# Review of a minibinder against a Chlamydiota BFN domain-containing protein

Target sequence: MQSELIQLNFDKIMQTRSYTVVILGTAEKRFAVYTDPQIGKTLQMFLTEAERLRPLTHDLIDKIFNGLDISVKQVVINDVQDTIYFARLFLEQNIGEMKHILEIDARPSDCLTLALMNNAPVYCTKEVLEKTIAVEE

Starting binder, 68 residues: ESLEELLELANKLESSPEFKKLIKKDKKYGTAREEFRKENGDTRVVIDVKFFEKGGKLYFFIDIYEEQ

The predicted pose of the binder on its target:
Amino acid sequence: MQSELIQLNFDKIMQTRSYTVVILGTAEKRFAVYTDPQIGKTLQMFLTEAERLRPLTHDLIDKIFNGLDISVKQVVINDVQDTIYFARLFLEQNIGEMKHILEIDARPSDCLTLALMNNAPVYCTKEVLEKTIAVEE
Amino acid sequence: ESLEELLELANKLESSPEFKKLIKKDKKYGTAREEFRKENGDTRVVIDVKFFEKGGKLYFFIDIYEEQ
């Protein structure tokens, strides 16, 4: 029964015409999460103060969170099957004096984007890190 | 071009003395660009390395595209 979480760093985000790759990992091991090209543009827009004519989907989500007093607490990449990664988004909602924790299954790309927007930590399980294929030499 | 080849090029740019000097100037945003001519001669591969500071963390974006 292994529930150890390993904090990941965004090592780099690579963007081509065909895909976006988010390189995540620790000092010892890095792995690639492939996403569609639009995610790279979205991540760059959030990291810069680029003017946007209309709010993006993640802007809308963030506004809904703020309206309901929901904060992004963390992201956990908790599984990998045939090179497909699975992630959980952990949210905290304050209702009156009570705090409620929500754990939501969502695409790694959306979870990572929300984590970046909200400066939330990203983790993976030890099992996932062991299953990844290292991408660095 | 494979992911490994692109990562190797990106790591070289990140490790370059010029890029490291740019980061050490305590800027919240910066960029470096390199161009490589393909063996066929007419197309250039451009690698743009950008960095952004947010929440006290440094993030690196590498844009890779072809240009005539």

The site centered on the target strand from F10 to Q15. In the starting model, the binder's third strand paired with it through backbone hydrogen bonds to I13 and Q15. On one side, the binder's first helix covered target K12 and M14. On the other, its second and third strands met a helical surface including target Q44, L47 and L116. Every structure and binding effect described here was computed rather than measured.

Each round mutated the best design so far, called the parent sequence. Mutations always refer to the binder.

## 1. N11D

Binder N11, in the first helix, hydrogen-bonded to target K12. Bottom line on N11D: predicted binding was essentially unaffected, and the parent stayed. The aspartate formed salt bridges with target K12 and R30, but the nearby negative charge of the target's own D11 may have offset them.

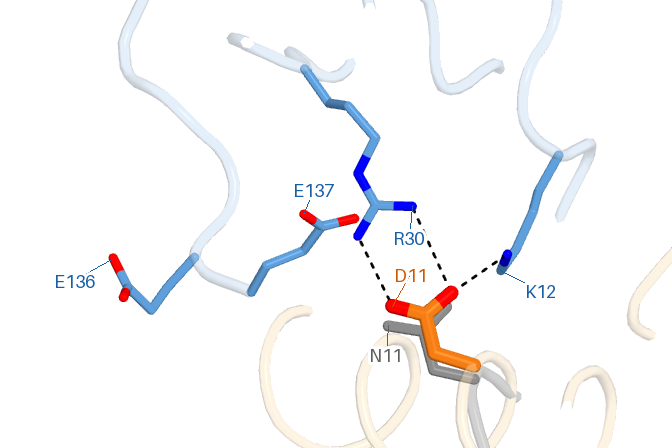
N11D near target K12, R30, E136 and E137, with the old side chain gray, the new one orange and target residues blue. Here and below, any dashes link polar atoms that lie close in one sampled model; the text counts only contacts that most of the models share.

## 2. K54V, F61L, I64Q and E66Q

In the binder's strands, K54 touched target L47 and hydrogen-bonded to N119 and the M117 backbone. Binder F61 lay against target I13, G40 and Q44, I64 met Q15 and T16, and E66 had no lasting contact. Our calculations indicated that these mutations disfavored complex formation, and they were dropped. No reliable pose emerged. Losing the lysine's hydrogen bonds or the ring's bulk could have contributed.

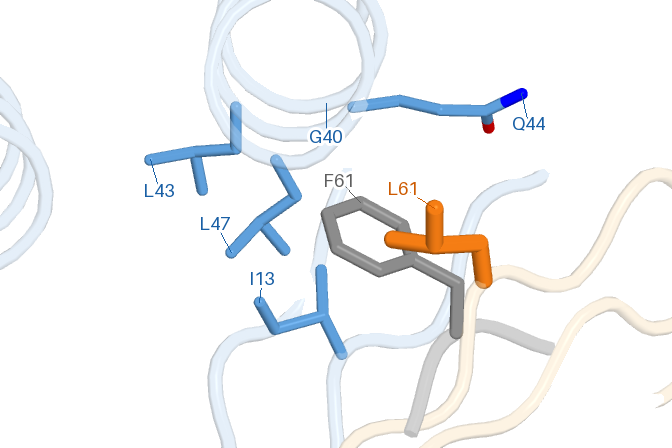
F61L, overlaid on the parent's pose, with target I13, G40, L43, Q44 and L47.

## 3. Y59R and F60H

On the pairing strand, binder Y59 rested on target F10, L47 and L116, while F60 covered K12 and bonded to the I13 backbone. Together, the changes sharply decreased predicted affinity and were rejected. The model could not place the binder with confidence. Arginine probably suited the hydrophobic patch poorly, though histidine may have shared the blame.

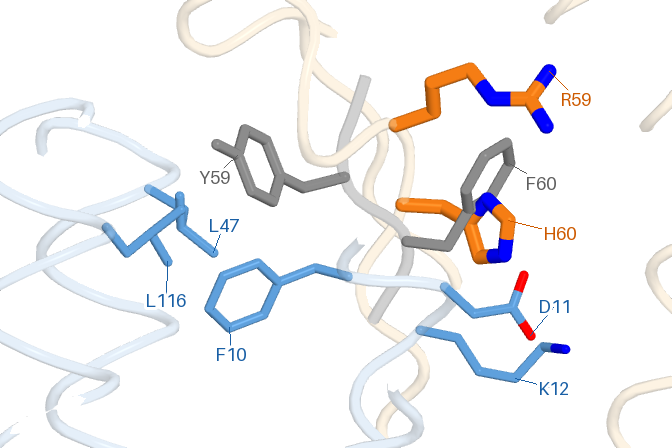
Y59R and F60H with target F10, D11, K12, L47 and L116.

## 4. Y65E

Binder Y65, late in the third strand, made no persistent target contact. Relative to the parent sequence, Y65E made a better predicted binder and was carried forward. The glutamate found no steady partner either. Elsewhere, binder L3 reached target M14 and binder K50 hydrogen-bonded to Q44, but the contacts did not clearly explain the gain.

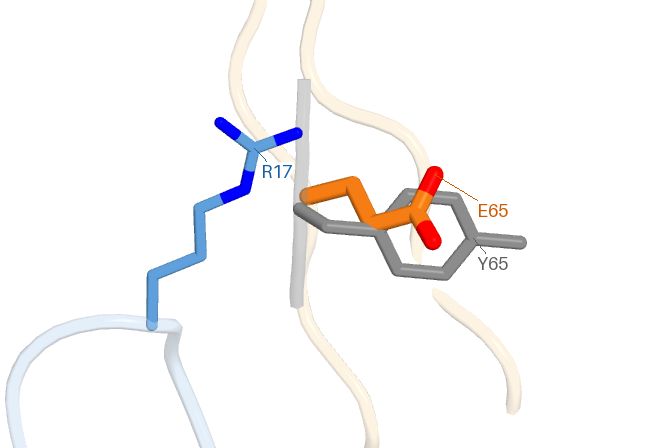
Y65E and target R17.

## 5. L7V and I64M

Binder L7 sat against target K12, M14 and V135, and I64 paired with Q15 and touched T16. For this variant, predicted affinity fell, so the parent stood. No dependable pose was found. Methionine lacks the β-branching that favors strands, and valine shortens the helix's reach, but their effects could not be separated.

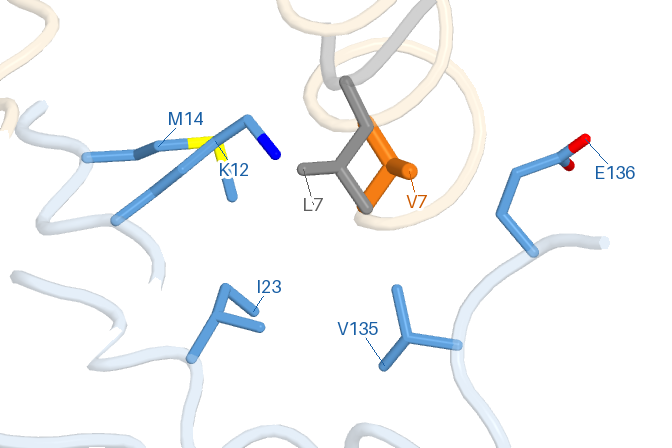
L7V with target K12, M14, I23, V135 and E136.

## 6. E4R and F52Y

Binder E4, in the first helix, grazed target E136, and F52, in the second strand, lay on Q44, L47 and T48. Bottom line on the pair: improved predicted binding, and a new parent. R4 hydrogen-bonded to the target's E137 backbone, replacing a negative charge beside an acidic tail. Y52 kept the ring's packing and hydrogen-bonded to target Q44, while binder K50 lost its bond there. Either mutation could have supplied the gain.

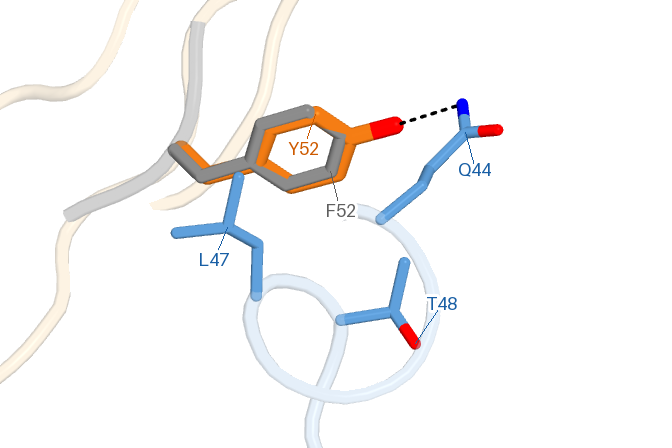
F52Y with target Q44, L47 and T48.

## 7. L3V, K50Q, K57L and I62V

Binder L3 touched target M14, K50 brushed Q44, and K57 had no regular partner. Binder I62 covered target K12 and M14 and paired with I13 and Q15. Our calculations indicated that this set strongly disfavored complex formation, and it was discarded.

The pose shifted. Binder L57 settled on target F10 and L116, binder L58 now paired with I13, and binder K54 lost its hydrogen bonds. The new leucine may have drawn the strand out of register, though it was not tested alone.

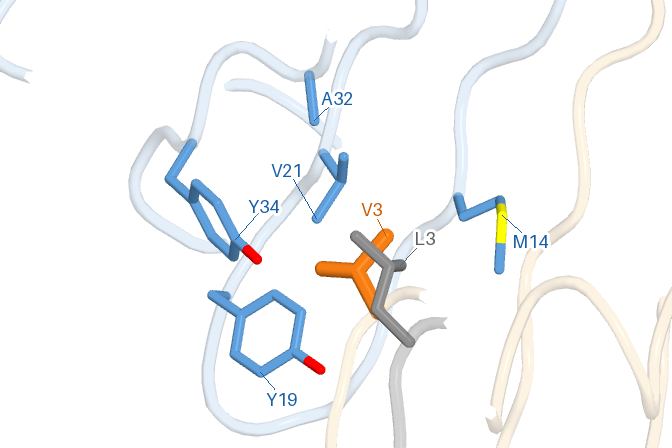
L3V with target M14, Y19, V21, A32 and Y34.

## 8. K57R and D63N

Binder K57 had no steady contact, and D63 only skimmed target Q15. These third-strand changes left predicted affinity about the same and were not kept. R57 hydrogen-bonded to the target's A120 backbone, while N63 stayed marginal. An exposed bond like this may offer little over bonding to water.

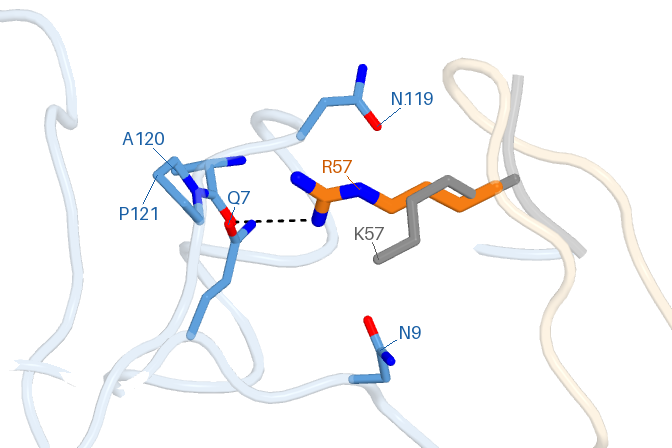
K57R with target Q7, N9, N119, A120 and P121.

## 9. R4Y and Y52W

Binder R4 held target E137, while Y52 engaged Q44, L47 and T48. Relative to the parent sequence, the two mutations made a much poorer predicted binder and were abandoned. Y4 hardly reached the acidic tail. W52 contacted target L47 but gave up Q44 and T48, and binder K54 lost its bonds to M117 and N119. The larger ring may have crowded this surface, compounding the loss of arginine.

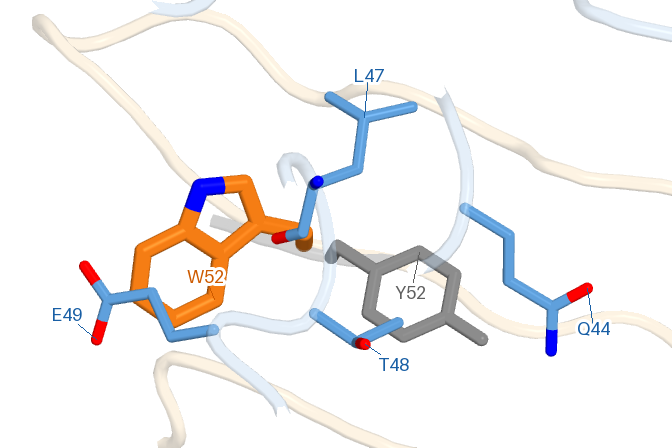
Y52W with target Q44, L47, T48 and E49.

## 10. L7R and E14D

In the first helix, binder L7 contacted target K12, M14 and V135, and E14 formed a salt bridge with K12. For this variant, predicted affinity fell steeply, and the parent was retained. There was no trustworthy pose. Arginine would put positive charge on a largely nonpolar spot beside target K12, while aspartate has less reach and helix preference than glutamate.

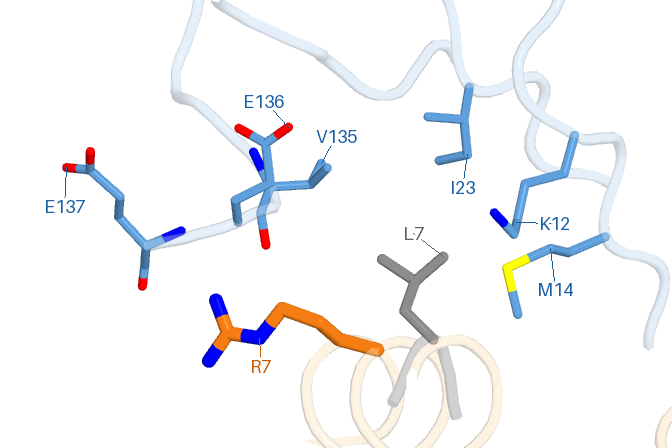
L7R, overlaid on the parent's pose, with target K12, M14, I23, V135, E136 and E137.

## 11. L7V and N11D

Binder L7 again lay on target K12, M14 and V135, with N11 hydrogen-bonded to K12 a helical turn away. Bottom line on this combination: improved predicted binding, and both mutations were carried forward.

V7 kept contact with target M14, binder D11 formed salt bridges with K12 and R30, and binder A10 touched K12. N11D alone had been neutral in an earlier parent, so the smaller valine may have let the helix sit better for the charge pairing.

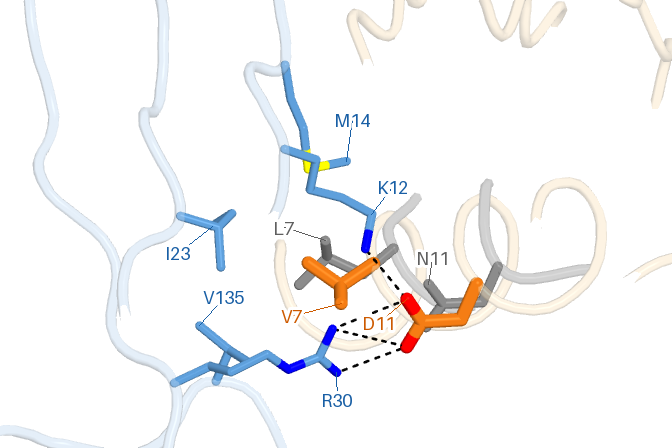
L7V and N11D with target K12, M14, I23, R30 and V135.

## 12. E53S and F60Q

Binder E53, in the second strand, lacked a stable contact, and F60 covered target K12 while pairing with I13. Our calculations indicated that the pair disfavored complex formation, and neither was kept. S53 just brushed target L47. Q60 preserved the backbone bond but no longer packed against the lysine's hydrocarbon stem, the likelier source of the loss.

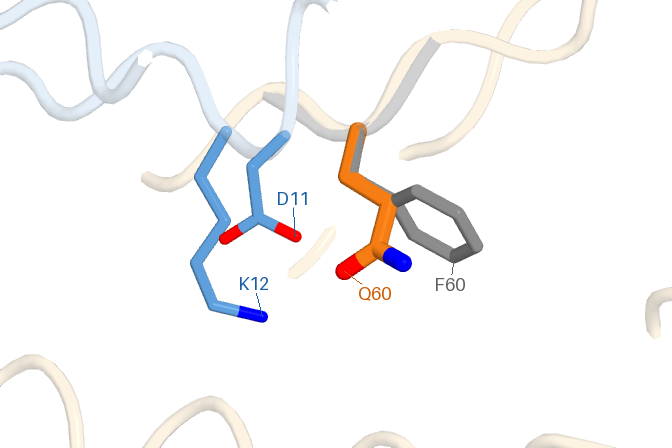
F60Q with target D11 and K12.

## 13. D11N

Binder D11 was salt-bridged to target K12 and R30. Reverting it to asparagine decreased predicted affinity, so aspartate stayed. N11 managed only a hydrogen bond to target K12. This single mutation suggested that, with V7 present, the negative charge was useful despite the neighboring target D11.

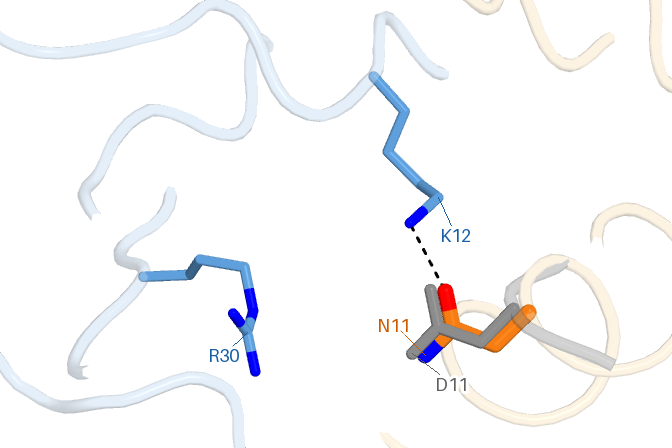
D11N with target K12 and R30.

## 14. V7I and E14D

Binder V7 touched target M14, and E14 paired with the charge on K12. Relative to the parent sequence, these mutations made a far poorer predicted binder and were set aside. I7 added contact with target V135 and D14 kept the salt bridge, so the contacts did not account for the drop. E14D also appeared in round 10, making it a suspect, though it was never isolated.

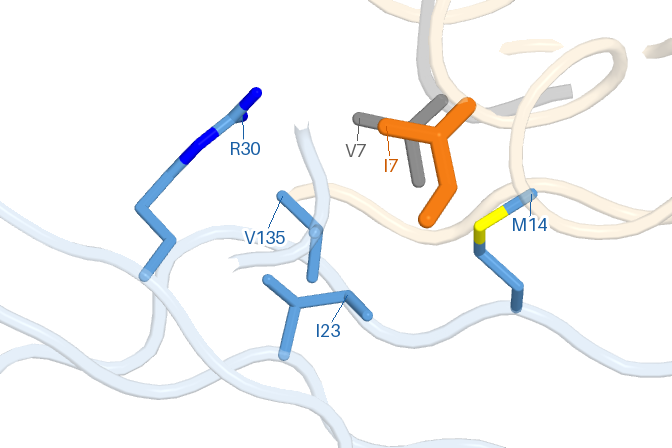
V7I with target M14, I23, R30 and V135.

## 15. L6Y, D11E, I62V and I64V

In the helix, binder L6 grazed target M14 and Y19, and binder D11 bridged K12 and R30. On the pairing strand, binder I62 covered target K12 and M14, and I64 covered M14 and T16. For this variant, predicted affinity rose, and it became the parent.

Y6 packed against target M14 and T16, E11 retained the salt bridges, and both valines kept their backbone pairing. Smaller strand residues may have made room for the tyrosine, but no mutation could be credited individually.

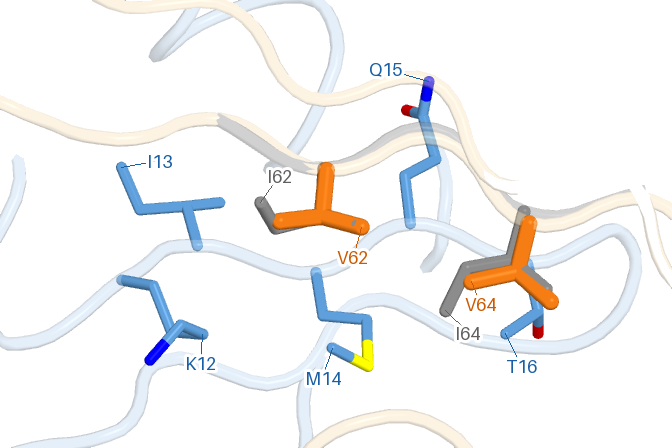
I62V and I64V with target K12, I13, M14, Q15 and T16.

## 16. E11A and Y59K

Binder E11 engaged target K12 and R30, and Y59 rested on F10, L47 and L116. Bottom line on these mutations: poorer predicted binding, with the parent unchanged. A11 made no lasting contact, while K59 still reached target L47 and L116 but lost F10. Both the missing charge pairing and the missing ring plausibly mattered.

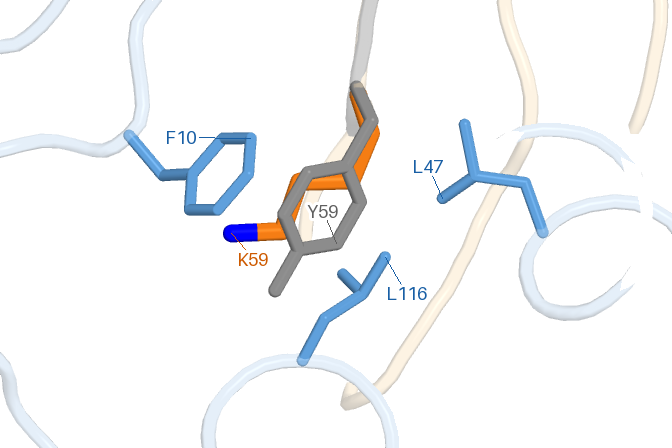
Y59K with target F10, L47 and L116.

## 17. D63E

Binder D63, on the pairing strand, hydrogen-bonded to target Q15. Our calculations indicated that D63E was about neutral toward complex formation, and it was not adopted. The longer side chain formed a salt bridge with target K41 instead, apparently an even trade.

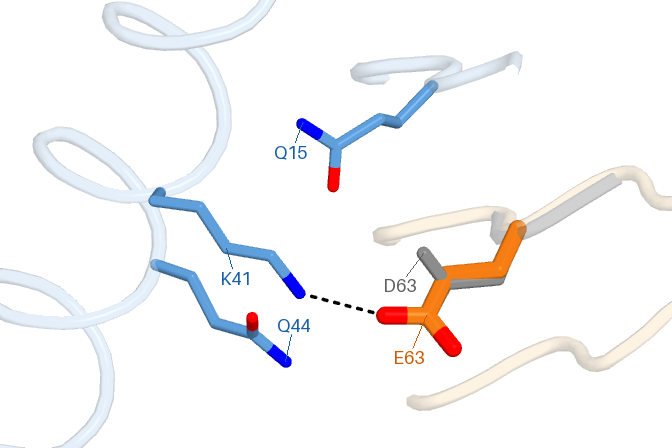
D63E with target Q15, K41 and Q44.

## 18. K50H

Binder K50, in the second strand, made only glancing contact with target Q44. The K50H change did not appreciably alter predicted affinity, and the parent stayed. Histidine remained just as peripheral. A new salt bridge between binder K54 and target E49 brought no evident benefit.

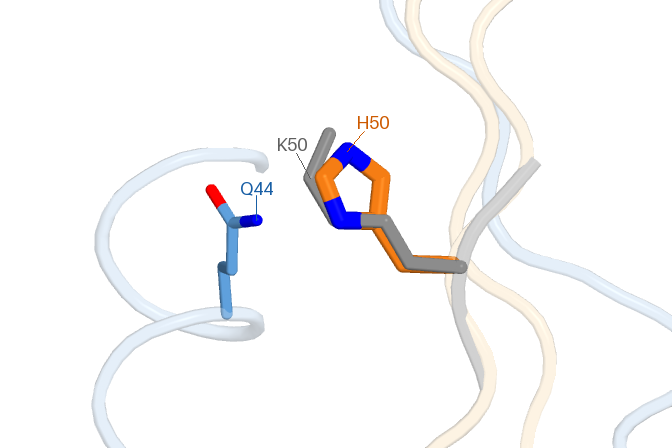
K50H and target Q44.

## 19. D63E and V64F

Binder D63 hydrogen-bonded to target Q15, and V64 paired with that residue's backbone while touching M14 and T16. Relative to the parent sequence, the mutations made a poorer predicted binder and were rejected.

E63 lay against target Q15. F64 spread over target M14, Q15, T16 and Y19, but binder Y6 lost its hold on M14 and T16. Since D63E alone had been neutral, the phenylalanine was the probable cause, competing with Y6 for space.

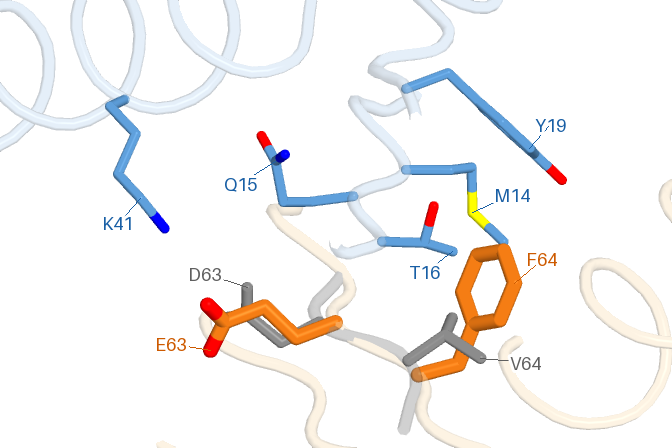
V64F and D63E with target M14, Q15, T16, Y19 and K41.

## What this target wants from a binder

The best design came from round 15 and differed from the start by E4R, L6Y, L7V, N11E, F52Y, I62V, I64V and Y65E. It was predicted to bind far better than the starting binder, with a confidently modelled interface.

Final binder: ESLREYVELAEKLESSPEFKKLIKKDKKYGTAREEFRKENGDTRVVIDVKFYEKGGKLYFFVDVEEEQ

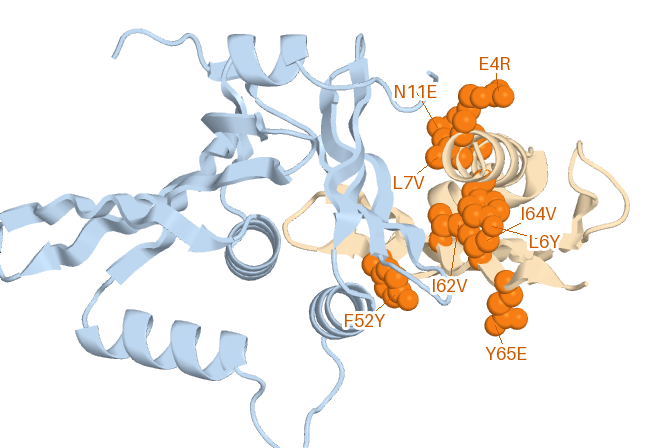
The final complex, with the target pale blue, the binder pale orange and side chains that differ from the start as orange spheres.

The predictions favored a strand paired in register with target I13 and Q15 through binder positions 60, 62 and 64. Its preferred side chains were aromatic at 59 to 61 and compact and β-branched at 62 and 64. Beside it, binder Y52 covered target L47 and T48 and bonded to Q44, while K54 reached N119 and the L116 and M117 backbone.

In the helix, the models favored Y6 and V7 around target M14, an acid at 11 facing K12 and R30, glutamate at 14, and arginine at 4 near the acidic tail. Many of these preferences came from combined mutations and remain inferences. Binder positions 50 and 63 tolerated the substitutions tested alone, and Y65E helped without a steady contact.

The predictions argued against positive charge at 7 or 59, polar replacements at 60, aspartate at 14, oversized rings at 52 or 64, and possibly leucine at 57. Added contacts were a poor guide when they displaced existing ones.